Reading a nanobody interface on the helicase DBP3

The binder covers a mostly helical surface on the ATP-binding domain of the RNA helicase DBP3 from Ajellomyces capsulatus. Hydrophobic side chains lie among charged ones there, beside a proline-containing loop.

Target sequence: WPYLFAGRDVIGVAETGSGKTLAFGVPCIRKVLEINASHSSFRISAVIITPTRELAMQIHDQLVKFTPNGVGLACIYGGASKDDQRRALKKASVIVATPGRLKDFHSDESLNLKKVKYLVLDEADRMLDKGFEQDIKDIVSAMPSSRKRQTVMFTATWPISVRKLATTFMKEPVTV

Starting nanobody, 112 residues: EVQLVESGGGLVQAGGSLRLSCVASGITLRGRLMAWYRQPPGNERDWVATIFRKLIYYADSVKGRFTVSRDNAKNTLYLQMNSLEPEDTATYYCWDLDNLIWGQGTLVTVSS

In silico complex, binder last:
């Protein structure tokens, strides 16, 4: 918790979504507000990646409850209208997304990840079990390097594949 | 220990005004990310306004009628509520988002 507000990369080992949305969501909103205070133009500053559309919608609905109107939120997932989601991206500062649809929008240049300063990899072990490893790598490689971005990972298990993801994309993370 | 105490609620007629106060102890409010929420009877808490440093954001339903301010010398957050409507009836809470701490709330009742 204190490490998130200090700007450190954090790995949270948690079995279920037991209040973790507030844990990563409040620092996310704080960081986006700081960025928006310094810039006159819209930009995607934070990305939260989660394994399923149901989880993405849950996280988005929770964030809406404490996100100021000046911070645009978009929820991006497969199995729903791509055009509706593309319209939501026009004013978004924060994206909650499943990996496949997010990569799809990145590939067709509907969004710009070069200014992302806060990344959450939610339920990382589950995302890898669903076969999203390459999608995640492609998405995160389009963002600023780990030295210029804060990255937070939540995972229930710690297999070698999750450890490699953390080693590749996080900077000296604190495990909690 | 961090504590937030709201006050200033009461019964007021539609069109009237009230000023709510949120006094903080255990933290310094200067520049801090703080919010006002309200909980209408029988409903969930609704966002009202947020203040961070010099940035202030309002819910559409209160924009132009409510004003947030901060008095750093008194370590107090204010919510000035003007042109009150019956829909504004709720228990009002201040929230320290950095520590995830709520005050105990102050009831505002707006009669027609």

Numbering runs sequentially along each chain, without an antibody scheme. All structures and binding effects are computed and would need checking by experiment. Each design is built on the best so far, called the reference, which is initially the starting nanobody.

Problem. How does L33F, in the binder's CDR1, affect binding?

Solution. Predicted binding is essentially unchanged. The leucine contacts target R30, while phenylalanine also reaches target V26, I29 and L33. The wider contact brings no clear benefit, so the reference stays.

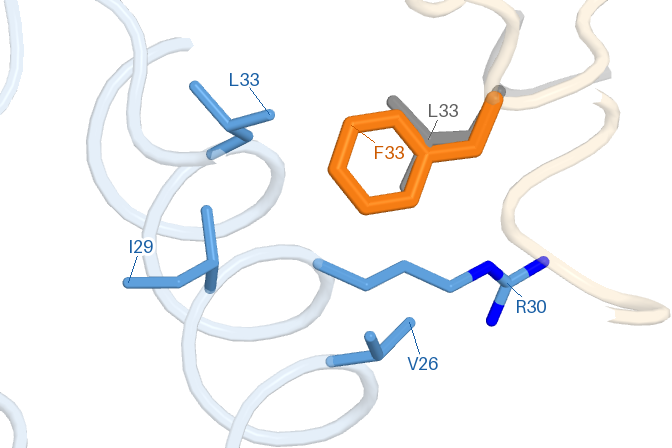
Binder edit L33F near target V26, I29, R30 and L33, with the old side chain gray, the new one orange and target residues blue. The close-ups each come from a single predicted structure, whose polar contacts are dashed; the text goes by what most predictions agree on, which may be fewer bonds.

Problem. What does W95I do in CDR3?

Solution. It is predicted to boost binding and becomes the reference. Tryptophan rests against target F66, which isoleucine only grazes. However, binder L97 now meets F66, and binder L100 meets target L22. Removing the bulky ring may let the rest of CDR3 settle onto this hydrophobic patch.

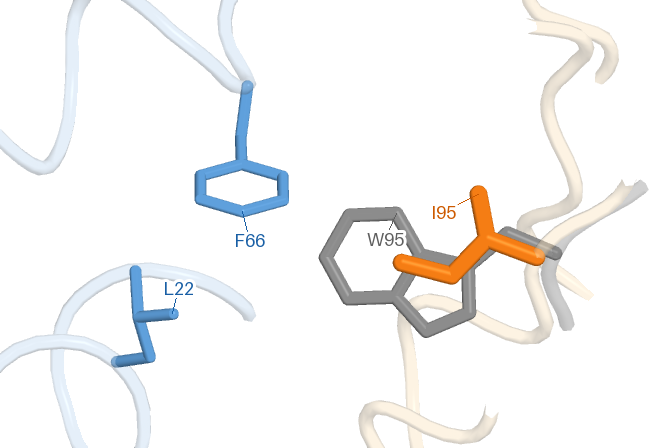
W95I with target L22 and F66.

Problem. What follows from F52Q in CDR2?

Solution. Predicted binding is sharply reduced, and the edit is dropped. Phenylalanine lies against target R30, L33 and E34, whereas the glutamine design cannot be placed reliably. A polar amide probably suits the target leucine and the neighboring side-chain carbons poorly.

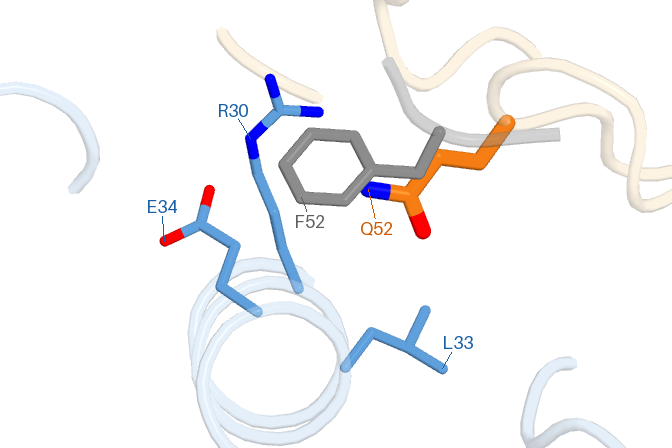
F52Q with target R30, L33 and E34.

Problem. How does the binder fare with L33V in CDR1?

Solution. The predicted effect is neutral, leaving the reference in place. The leucine now only brushes target V26, R30 and L33, while valine sits against the last two. Elsewhere, gains such as a backbone hydrogen bond from binder G31 to target R30 may offset the lost salt bridge between binder R53 and target E34.

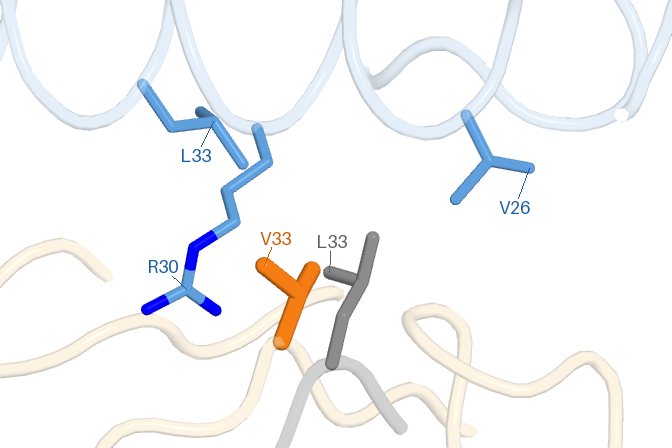
Binder edit L33V with target V26, R30 and L33.

Problem. What is the effect of R53G in CDR2?

Solution. Predicted binding stays about level, and arginine remains. Glycine gives up the salt bridge to target E34 but also removes a positive charge near target R30. The lost attraction and relieved repulsion may roughly cancel.

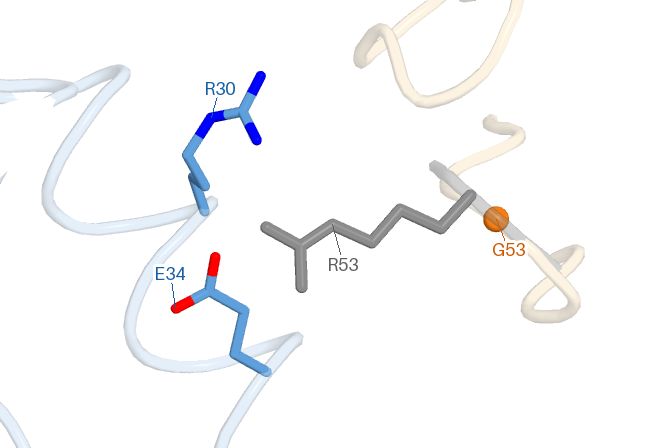
R53G with target R30 and E34.

Problem. How does Y57Q, in CDR2, compare with the reference?

Solution. It underperforms badly in silico and is discarded. Tyrosine covers target L33 and P68, and no dependable binding arrangement emerges with glutamine. The broad ring plausibly bridges helix and loop in a way that a flexible amide cannot.

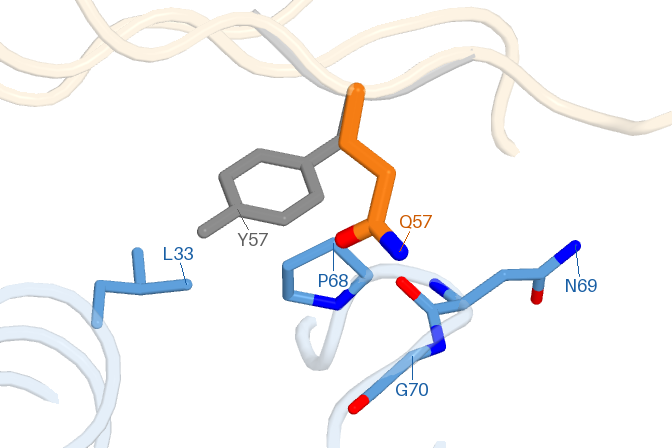
Y57Q laid onto the earlier design's pose, with target L33, P68, N69 and G70.

Problem. What happens with L100I in CDR3?

Solution. Predicted binding hardly moves, so leucine stays. Both isomers contact target L22, suggesting that this hydrophobic spot tolerates either branching pattern.

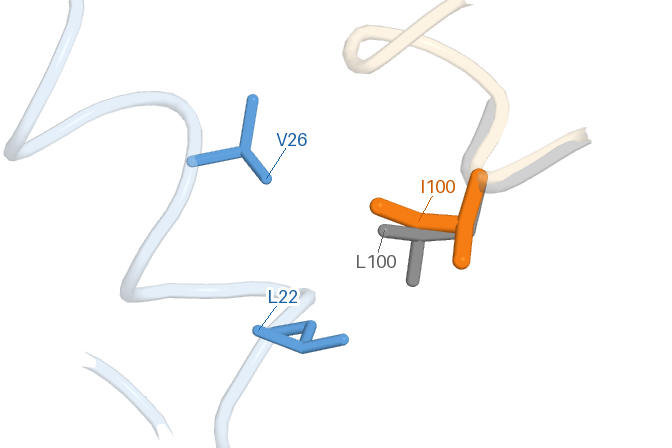
L100I with target L22 and V26.

Problem. What does F52L+I56K do in CDR2?

Solution. Predicted binding is improved, and both edits enter the reference. Leucine keeps the ring's contacts with target R30, L33 and E34, and the backbone of binder G31 gains a hydrogen bond to R30. Binder position 56 has no persistent target contact before or after. The smaller hydrophobe may fit the helix better, but neither edit is tested alone, so the credit cannot be assigned.

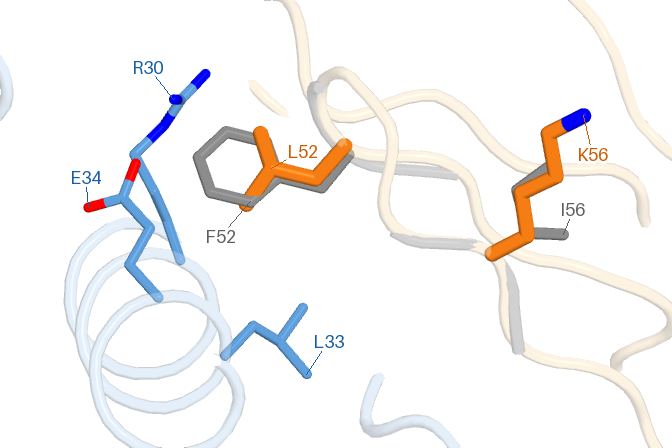
F52L+I56K with target R30, L33 and E34.

Problem. How does binding respond to T50F in CDR2?

Solution. The predicted effect is negative, and threonine is retained. Threonine contacts target P68, and phenylalanine adds target F66. These contacts do not explain the loss, though the ring may be too bulky here.

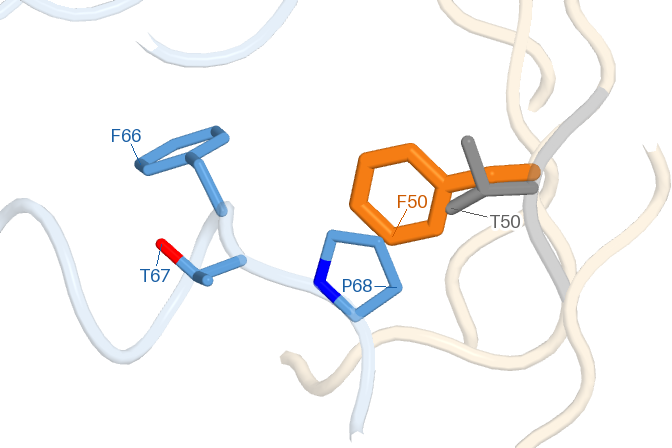
T50F with target F66, T67 and P68.

Problem. What comes of Y57H+L97F, spanning CDR2 and CDR3?

Solution. The pair is predicted to diminish binding greatly and is not kept. In the reference, binder Y57 meets target L33 and P68, and binder L97 meets target F66. The edited nanobody has no trustworthy placement. The loss echoes Y57Q, but either edit could be responsible.

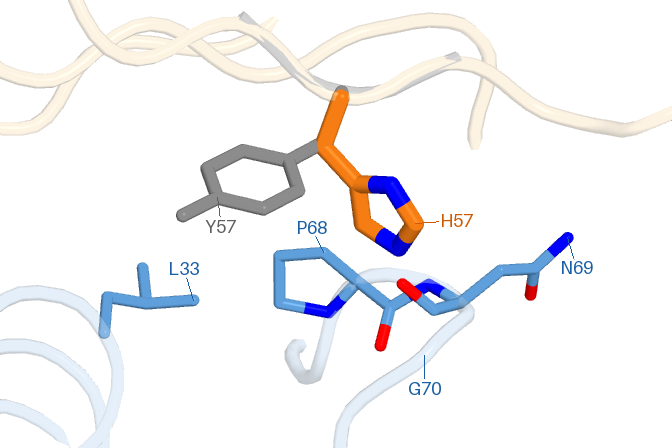
Y57H laid onto the earlier design's pose, with target L33, P68, N69 and G70.

Problem. How does G31Q+T50D, in CDR1 and CDR2, perform?

Solution. It underperforms severely in silico, so neither edit is adopted. In the reference, the backbone of binder G31 bonds to target R30 and binder T50 touches target P68; the new design's position is uncertain. Glutamine might disturb a backbone shape that glycine allows, or aspartate might bring charge against a nonpolar surface. The two effects cannot be separated.

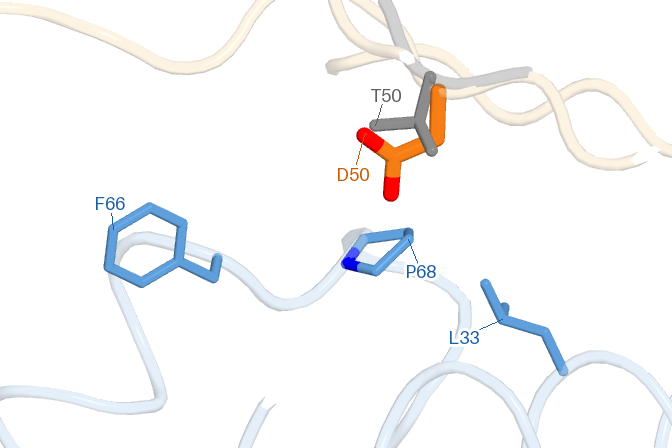
T50D with target L33, F66 and P68.

Problem. What does D98V change in CDR3?

Solution. Predicted binding is reduced, and aspartate stays. Valine preserves contact with target F5 but cannot form the salt bridge to target R30. The hydrogen bond from binder G31 to that arginine also disappears. Losing these polar links is the likely cost.

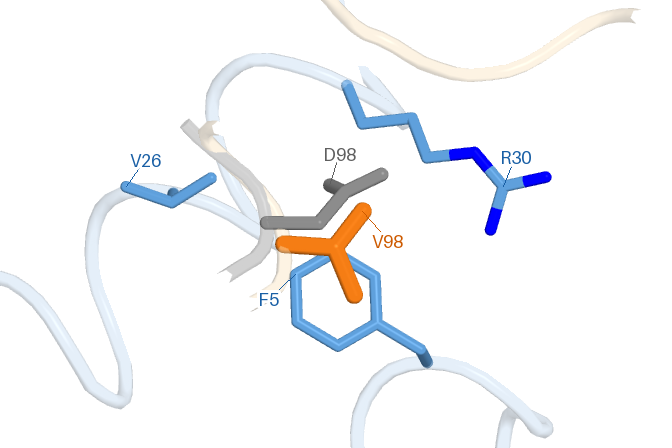
D98V with target F5, V26 and R30.

Problem. What is the result of R32Q in CDR1?

Solution. This design outperforms the reference in silico and replaces it. Both side chains only skim target R30, so direct contacts offer no explanation. One possibility is that removing a positive charge eases repulsion from that arginine.

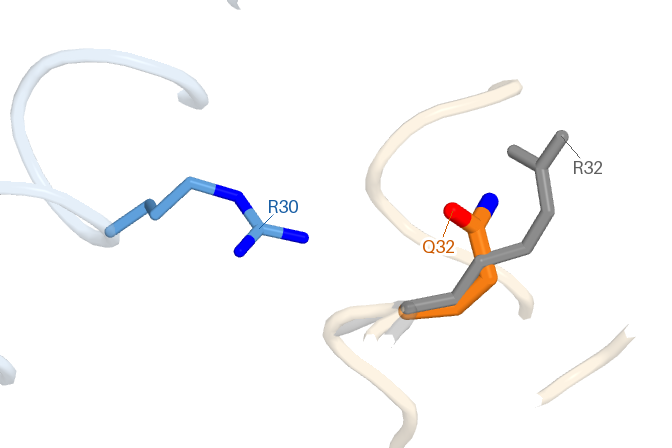
R32Q with target R30.

Problem. How does D98S fare in CDR3?

Solution. It is predicted to diminish binding and is set aside. Serine still touches target F5 but loses the salt bridge to target R30. Since both a polar and a hydrophobic replacement fall short, the negative charge appears to be what matters.

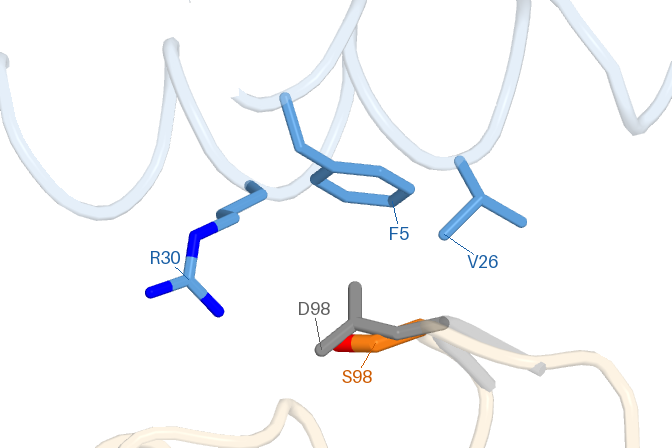
D98S with target F5, V26 and R30.

Problem. What happens with T50F+L100F, in CDR2 and CDR3?

Solution. The predicted effect is strongly negative, and the reference stands. Binder F50 reaches target F66 as well as P68, and binder F100 reaches target V26 as well as L22. Binder E44 also gains a salt bridge to target K65. These additions do not account for the decline, although crowding might. T50F is already unfavorable alone on an earlier reference, while L100F is never isolated.

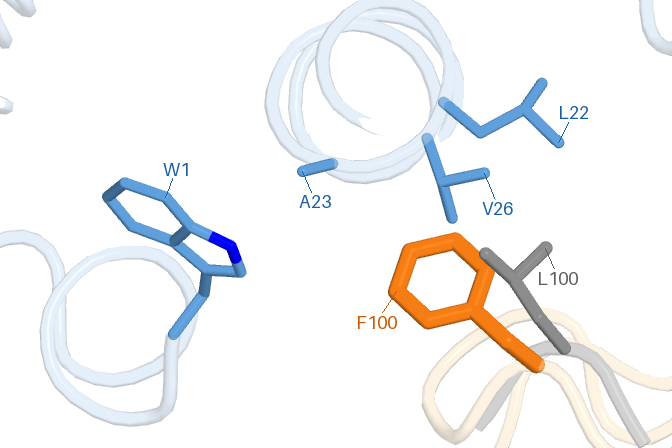
L100F with target W1, L22, A23 and V26.

Problem. How does L52K, in CDR2, affect binding?

Solution. Predicted binding is greatly reduced, so leucine remains. It nestles against target R30, L33 and E34, whereas lysine yields no reliable complex. Although E34 offers an opposite charge, lysine probably fares poorly beside the target's arginine and leucine. Together with F52Q, this points to a need for a hydrophobic side chain.

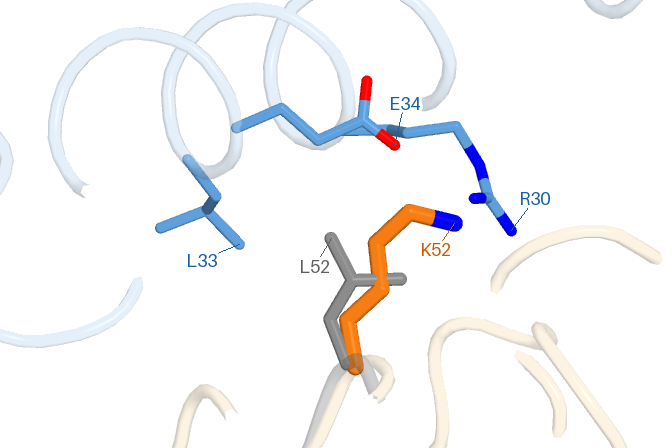
L52K laid onto the earlier design's pose, with target R30, L33 and E34.

The best design overall carries R32Q+F52L+I56K+W95I. It far outperforms the starting nanobody in silico, and its interface is modelled with moderate confidence.

Final sequence: EVQLVESGGGLVQAGGSLRLSCVASGITLRGQLMAWYRQPPGNERDWVATILRKLKYYADSVKGRFTVSRDNAKNTLYLQMNSLEPEDTATYYCIDLDNLIWGQGTLVTVSS

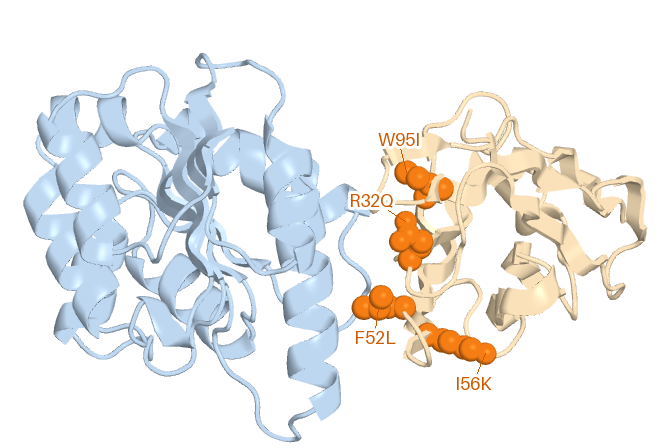
The whole final complex, with the target pale blue, the binder pale orange and side chains that differ from the start as orange spheres.

The predictions favor a binder that covers target L33 and P68 with a hydrophobe such as leucine at position 52, tyrosine at 57 and a compact threonine at 50. In CDR3, they prefer isoleucine to tryptophan at 95, with binder L97 against target F66 and leucine or isoleucine at 100 against target L22. Framework residues Y37, W47 and W102 also contact the target stretch from K65 to N69, though no edit tests them.

Around target R30, the predictions favor aspartate at binder position 98 and glutamine over arginine at 32, with binder G31 supplying a backbone hydrogen bond. Binder positions 33 and 53 tolerate the replacements tried. The predictions argue against polar or charged side chains at 52, replacing the tyrosine at 57, a bulky ring at 50 and removing the charge at 98.